Antibody Fv mutations against an aminopeptidase P family protein

The target is an aminopeptidase P family protein: MTAINLDRVARSKRQINRALAAAGLAVEIQNNRDGYSYFTGLGGSLHGHQIGDSVYVCYLSSYTVGEWVAAAQIAIGEGVRL

The starting Fv, with VH and VL each numbered sequentially: VH: EVQLQQSGPELVKPGASVKISCKASGYDFISSIMNWVKQSPEKSLEWIGEMLPDLNIITYNQNFKAKATLTVDQSSSTAYMQLKSLTSEDSAVYYCAREDISDDYDSLDALDVWGTGTTVTVSS VL: DIQMTQSPASLSASVGATVTITCRTSENTNYPLAWYQQRQGKSPQLLVYANSKLADGVPSRFSGSGSGTQYSLKINSLQSEDVARYYCQHLDHDVLTFGGGTQLEIK

A model of the two together, with the target as the first chain:
Amino acid sequence: MTAINLDRVARSKRQINRALAAAGLAVEIQNNRDGYSYFTGLGGSLHGHQIGDSVYVCYLSSYTVGEWVAAAQIAIGEGVRL
Amino acid sequence: EVQLQQSGPELVKPGASVKISCKASGYDFISSIMNWVKQSPEKSLEWIGEMLPDLNIITYNQNFKAKATLTVDQSSSTAYMQLKSLTSEDSAVYYCAREDISDDYDSLDALDVWGTGTTVTVSS
Amino acid sequence: DIQMTQSPASLSASVGATVTITCRTSENTNYPLAWYQQRQGKSPQLLVYANSKLADGVPSRFSGSGSGTQYSLKINSLQSEDVARYYCQHLDHDVLTFGGGTQLEIK
């Protein structure tokens, strides 16, 4: 398979979530138009729970897809938010 | 002005393969997600999978992963779906359909333009 | 997995009536729902996206509503041209799922 183009500017949650799945990360992005995004767990006991800290950028397009993947990896290292 | 023109009807024998084309025009091909949908009388509409040309990511519905292969040719703005090992269960109308992702805000999460449809008939 | 139930499977109503088609999800997903119209022999066309936003060119007699687990498409002042099959569609994380469809007829 050809390489995934992670240096593209992010355009939608679906695009980001597909890249997260391709990277083997069991989270999905949630976006609130009020200037932040966050990740929630997929499946298991973490399903729907926020993982890590919120990311405070105005638009999905403020980051590349690869930067969102990196943000998700950081969030996973931080663990479940209460 | 946005159009998705699909290849014509196919009549094929069991065990054969077909390759359906979907030529996009009127928009920037990489600013959308190309989806494929099966319409059959008994199962209505079923999502087959999607191709994100911008990221070069393909995602399949698990039920179609062994049946369908999605590709694109960006230079001609054409999406392709190959169906292999055809049986009578594969007789259906197949659509390409796009989701526009050129907006900086929320995605549509919907298929805003549908192709013309390709009828595949697998003879018994 | 999220299951989607569309009802009724068919309905018949007079011109000028108000009809409602319902789509239910098995759990609250917070993902938006879309509605499509497919006239006989034609490709589906988007009617409603993001639960309630009308696609371009869709008459205002169509409206979408709902949240959580229950969503509705309402057609006020039913017209003969509204004879079609209607589908809801939901995105469940990484899978697009369609409702079973509703056939609308004029009686």

Plausible as they may be, all structures and binding effects here are computed predictions, not measurements.

1. VH L55F with VL L91V greatly reduces predicted binding compared with the starting design, our first reference. VH L55 lies against target R8, Q15 and V65 and makes a main-chain hydrogen bond with N5, while VL L91 contacts target R14. The mutant cannot be placed reliably on the target. Phenylalanine may crowd the first site, or valine may fall short at the second.

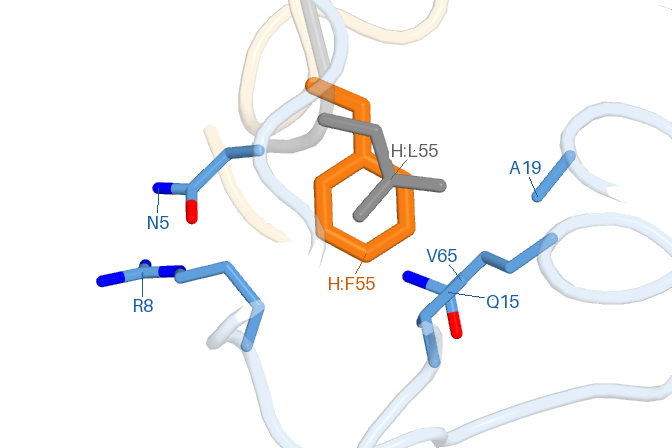
VH L55F near target N5, R8, Q15, A19 and V65, with the old side chain gray, the new one orange and target residues blue. Here and below, any dashes link polar atoms that lie close in one sampled model; the description keeps to bonds found in a majority of the models.

2. VH I57A/S102E is predicted to be tolerated, with essentially no change. VH I57 touches target I4, R18 and A19, whereas alanine keeps only I4. VH 102 just grazes target R11 as either serine or glutamate. Other contacts shift both ways: VH E50 and L52 pack less against target R18, while VH D104 gains a main-chain hydrogen bond with target R11. Losses and gains may cancel, and the reference stays.

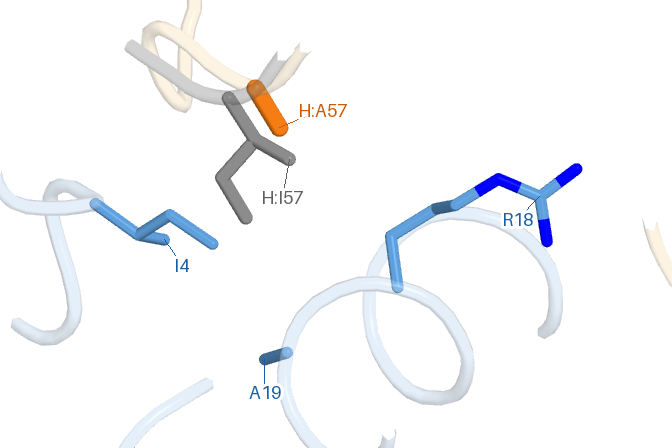
VH I57A beside target I4, R18 and A19.

3. With VH S107D and VL L91Y, predicted binding is improved. VH S107 hardly reaches target R14, but aspartate rests against K13 and R14 and hydrogen-bonds to the R14 backbone. VL Y91 keeps the leucine's contact with target R14 and adds hydrogen bonds to R14 and R18. An acid and a polar aromatic both plausibly suit this basic helix, though their contributions cannot be separated. This mutant becomes the reference.

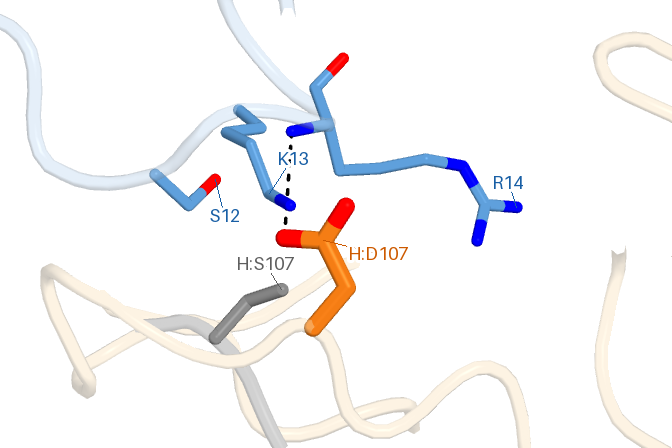
VH S107D beside target S12, K13 and R14.

4. VL Y91N/D94E is expected to be a weaker binder. Asparagine at VL 91 gives up the tyrosine's packing and hydrogen bonds, leaving only a glancing contact with target R14. VL 94 is marginal to target R18 with either acid. The lost ring is the likelier cause, since asparagine is polar but lacks its reach and surface. Neither mutation is kept.

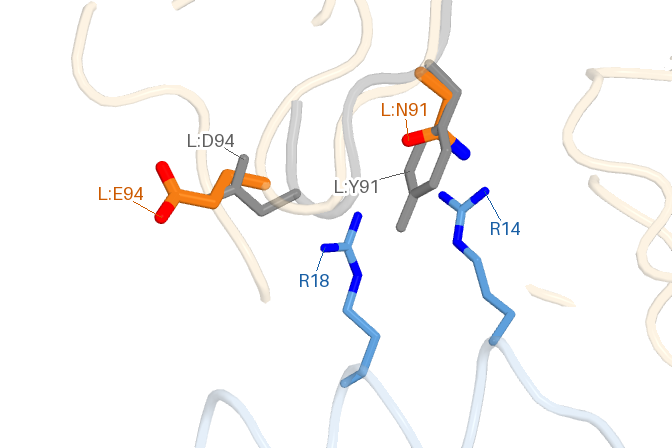
VL Y91N/D94E with target R14 and R18.

5. VH I30T/D54E/Y105G is predicted to be advantageous, and all three mutations enter the reference. VH E54 keeps the contact with target R8 and the salt bridge to R11, and hydrogen-bonds to Q15, though the R8 salt bridge and the backbone hydrogen bonds at this position disappear. VH T30 largely lets go of target R11, and VH G105 abandons the tyrosine's contacts with target R33 and Y59. Meanwhile VH I101 and D103 close in on target R11, the latter with a salt bridge, and VL Y91 loses its bond to target R18. The gain may come from this regrouping around R11.

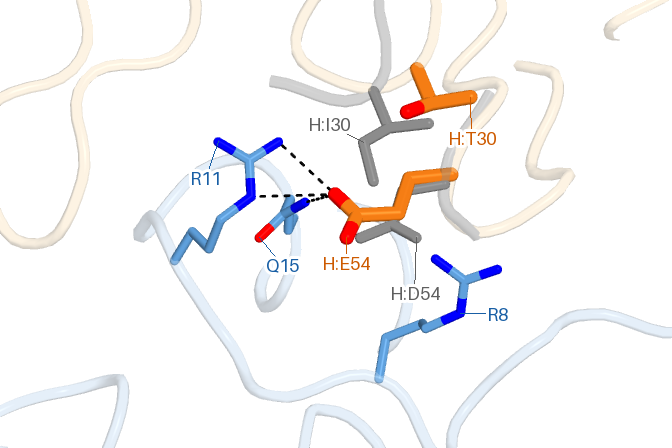
VH D54E/I30T with target R8, R11 and Q15.

6. VH E50I/E54D/D103E is far inferior by the score and is dropped. Isoleucine at VH 50 touches target R18 but cannot replace the glutamate's salt bridges to R14 and R18. Aspartate at VH 54 bridges to target R8 instead of R11 and loses the Q15 hydrogen bond, while VH E103 preserves its R11 pairing. Removing a charge between two arginines looks the most costly, although the change at VH 54 may contribute.

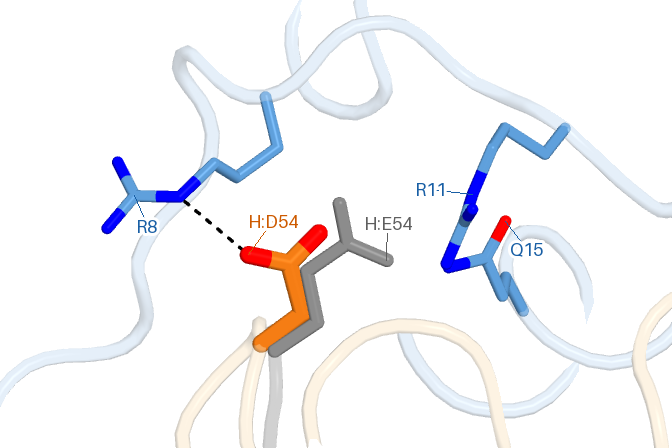
VH E54D among target R8, R11 and Q15.

7. Predicted binding falls sharply for VH L55I with VL Y91E, and no dependable complex emerges. Isoleucine branches closer to the backbone than leucine, which could spoil the fit against target R8, Q15 and V65. Glutamate at VL 91 complements the charge of target R14 but removes the ring that lies against it. Either could be responsible, and the reference stands.

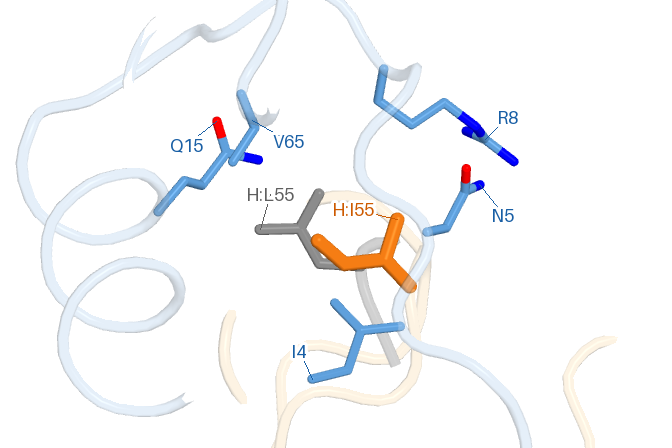
VH L55I, overlaid on the reference pose, with target I4, N5, R8, Q15 and V65.

8. VL Y91V/H93S is predicted to be severely damaging and is discarded. In the reference, VL Y91 contacts and hydrogen-bonds to target R14, and VL H93 touches target L42 while its backbone bonds to R18. The mutant has no trustworthy binding pose. Shrinking both rings probably leaves CDR-L3 too little surface to hold this side of the site.

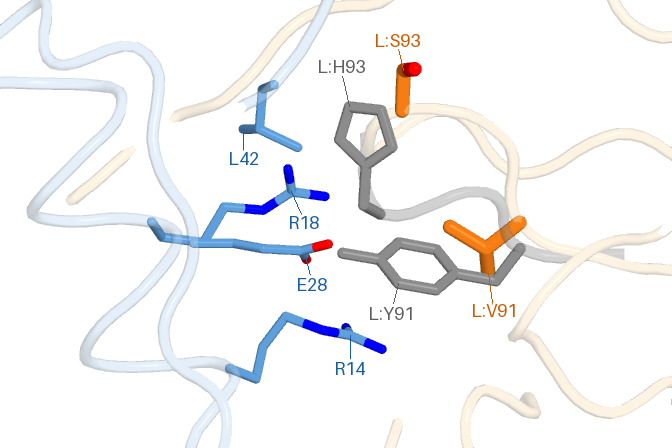
VL H93S/Y91V, overlaid on the reference pose, with target R14, R18, E28 and L42.

9. VH N56G/D104Y is expected to be a much weaker binder, so the reference is retained. VH N56 hydrogen-bonds to the backbone of target T2 and A3, which glycine only brushes. VH D104 hydrogen-bonds with target R11, L60 and S61 and touches Y59; tyrosine keeps only the Y59 contact. The neighbouring VH D103 also loses its salt bridge to target R11. Two loops shed polar anchors at once, which may explain the size of the drop.

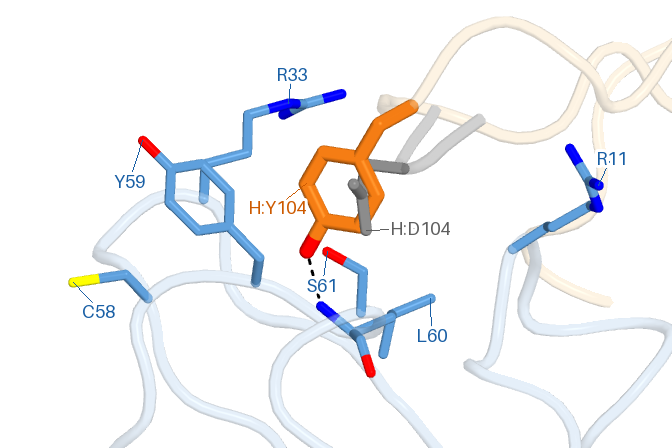
VH D104Y with target R11, R33, C58, Y59, L60 and S61.

10. For VH L52F/E54P, predicted binding is heavily reduced, and the pair is rejected. VH L52 normally sits against target Q15 and R18, and VH E54 engages target R8, R11 and Q15. With no reliable pose for the mutant, the explanation is general chemistry: proline removes the charge and constrains CDR-H2, and phenylalanine may be too bulky against the helix.

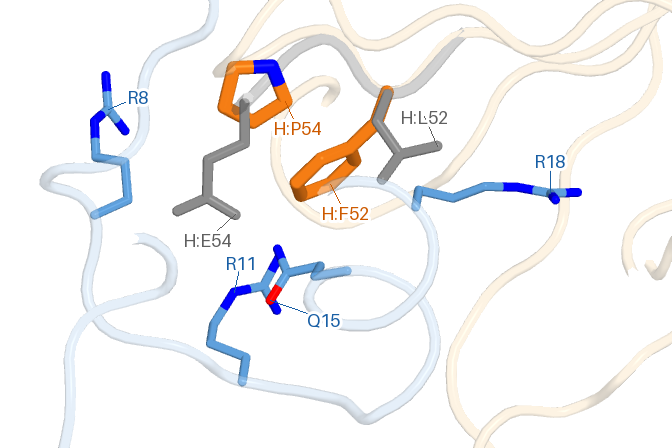
VH L52F/E54P, overlaid on the reference pose, with target R8, R11, Q15 and R18.

11. VH N56G/I101F is inferior by the score and is not carried forward. Glycine again forfeits the hydrogen bonds to target T2 and A3. VH F101 adds target S12 to the isoleucine's contacts with R11 and Q15, but VH D103 and D104 lose their links to target R11. The ring may gain its extra contact at the expense of the rest of CDR-H3, although the glycine could also account for the decline.

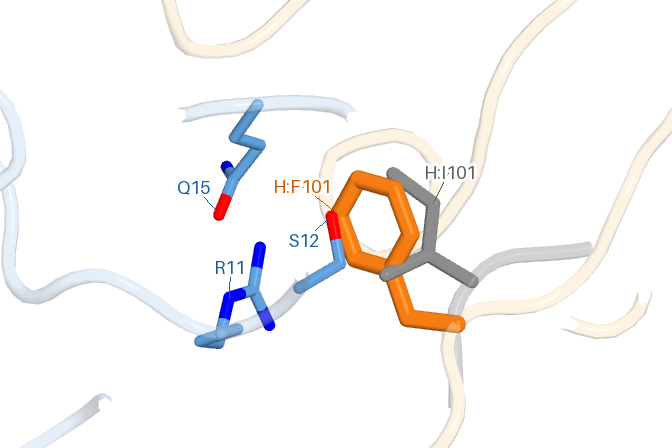
VH I101F beside target R11, S12 and Q15.

12. VH I33L/D103L/D107E is predicted to be highly damaging, leaving the reference in place. VH I33 and D107 both contact target R14, with D107 also bonding to its backbone, and VH D103 pairs with target R11. The mutant's position on the target is uncertain. Leucine at VH 103 cannot make a salt bridge, and the other two mutations, though conservative, may disturb the fit around R14.

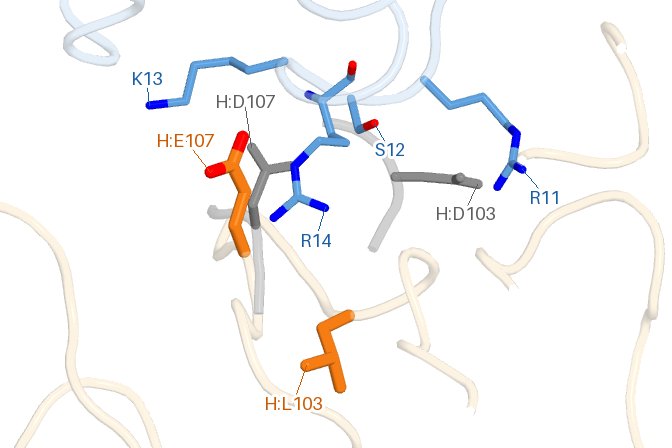
VH D107E/D103L, overlaid on the reference pose, with target R11, S12, K13 and R14.

13. A much weaker binder is expected from VH L52D/T59D, which is set aside. VH D52 retains only a trace of the leucine's contact with target Q15 and R18, and VH D59 loses the threonine's contact with R18. VH I33 also slips off target R14. Neither new acid forms a salt bridge, suggesting that these positions serve to pack against the arginine, a job that short, charged side chains do poorly.

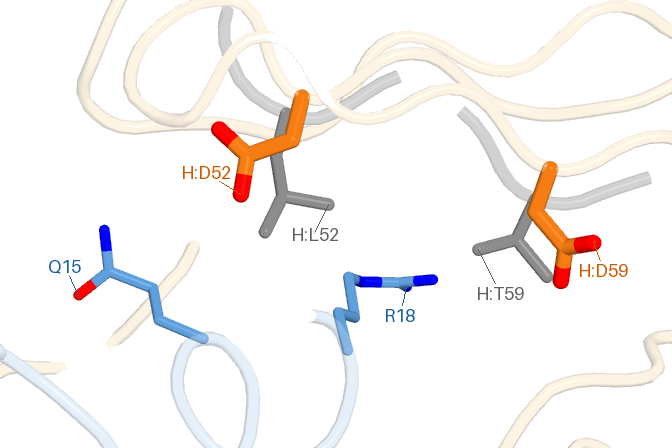
VH L52D/T59D with target Q15 and R18.

14. VH N56D/I101H lowers predicted binding drastically and yields no convincing complex, so the reference holds. Aspartate resembles VH N56 in shape but lacks its amide hydrogen-bond donor, which may matter against the backbone of target T2 and A3. Histidine puts a polar ring where VH I101 lies against target R11 and Q15. The two effects cannot be told apart.

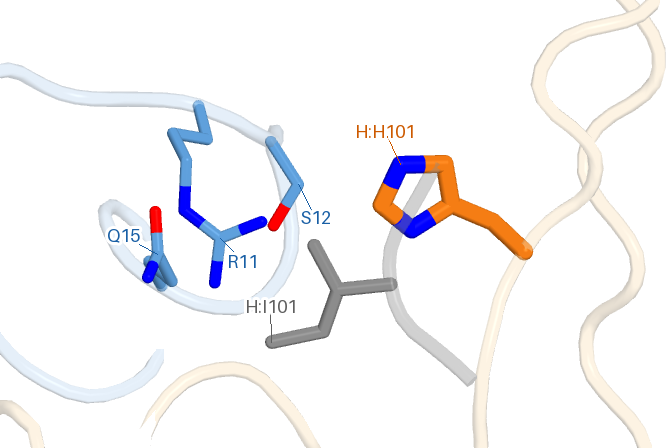
VH I101H, overlaid on the reference pose, with target R11, S12 and Q15.

15. VH E50D/S102E is superior by the score and becomes the reference. The shorter VH D50 keeps the salt bridge to target R18 but gives up the one to R14, and VH T59 gains a hydrogen bond to target R18. VH E102 remains on the fringe of target R11. A better arrangement around R18, or more negative charge near a basic surface, could be responsible, but the contacts do not settle it.

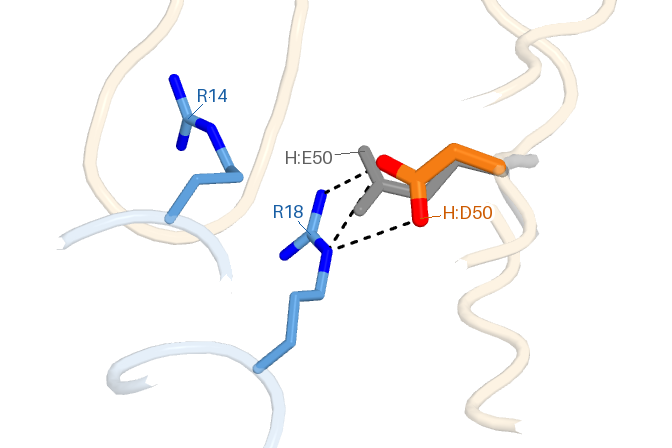
VH E50D with target R14 and R18.

16. Predicted binding is reduced for VH D50E/D103N/D104T, and none of these is adopted. VH E50 again bridges both target R14 and R18, but neutral VH N103 loses the salt bridge to target R11 and merely skims A10, R11 and S61. VH 104 is peripheral both before and after. The lost R11 pairing is a reasonable suspect, though undoing E50D may cost something too.

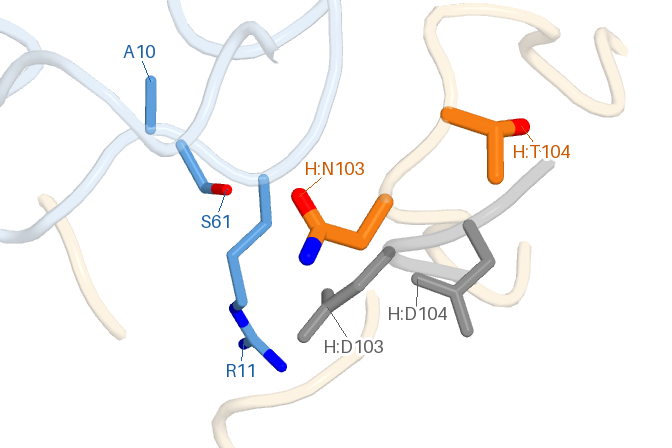
VH D104T/D103N with target A10, R11 and S61.

17. VH N56Y with VL D92E is predicted to be damaging, and the reference stays. VH Y56 still touches target T2 but makes neither of the asparagine's hydrogen bonds to the T2 and A3 backbone. VL E92 loses the bond from its backbone to target R14 and only grazes target H47. The extra bulk apparently does not compensate for the missing hydrogen bonds.

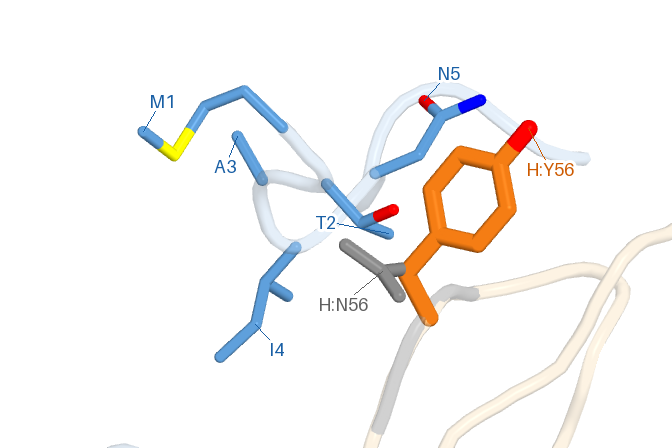
VH N56Y beside target M1, T2, A3, I4 and N5.

The best design overall is mutant 15, which carries VH I30T/E50D/D54E/S102E/Y105G/S107D and VL L91Y. Its interface is modelled with confidence, and its predicted binding is greatly improved over the start.

Its sequence is: VH: EVQLQQSGPELVKPGASVKISCKASGYDFTSSIMNWVKQSPEKSLEWIGDMLPELNIITYNQNFKAKATLTVDQSSSTAYMQLKSLTSEDSAVYYCAREDIEDDGDDLDALDVWGTGTTVTVSS VL: DIQMTQSPASLSASVGATVTITCRTSENTNYPLAWYQQRQGKSPQLLVYANSKLADGVPSRFSGSGSGTQYSLKINSLQSEDVARYYCQHYDHDVLTFGGGTQLEIK

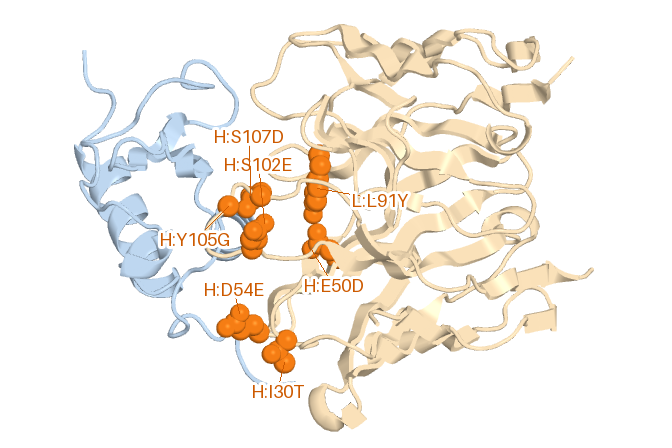
The final complex, with the target pale blue, the Fv pale orange and side chains that differ from the start as orange spheres.

Since the mutations come in groups, advice on any one position is an inference. The predictions chiefly favor surrounding target R11, R14 and R18 with well-placed acids. VH E54 and D103 pair with target R11, VH E99 and D109 with R14, and VH D50 and VL D94 with R18. VH D107 bonds to the backbone of target K13 and R14, and VH D106 pairs with target R33.

They also favor close packing between those charges: aliphatic side chains at VH 33, 52, 55 and 101, threonine at VH 59, and tyrosine at VL 91 against target R14 and R18. At the edges, VH N56 supplies an amide for the target's N-terminal backbone, VL Y31 and H93 meet target E28, and H93 also reaches L42. VH 57 and 102 appear more forgiving, and the tyrosine at VH 105 seems dispensable.

The predictions argue against neutralizing VH 50 or 103, replacing VH N56 or VL Y91, and putting rings at VH 52, 55 or 101. They also discourage adding acids indiscriminately: even on this arginine-rich surface, mutants with an acid at VH 52 and 59 or at VL 91 are expected to bind far more weakly.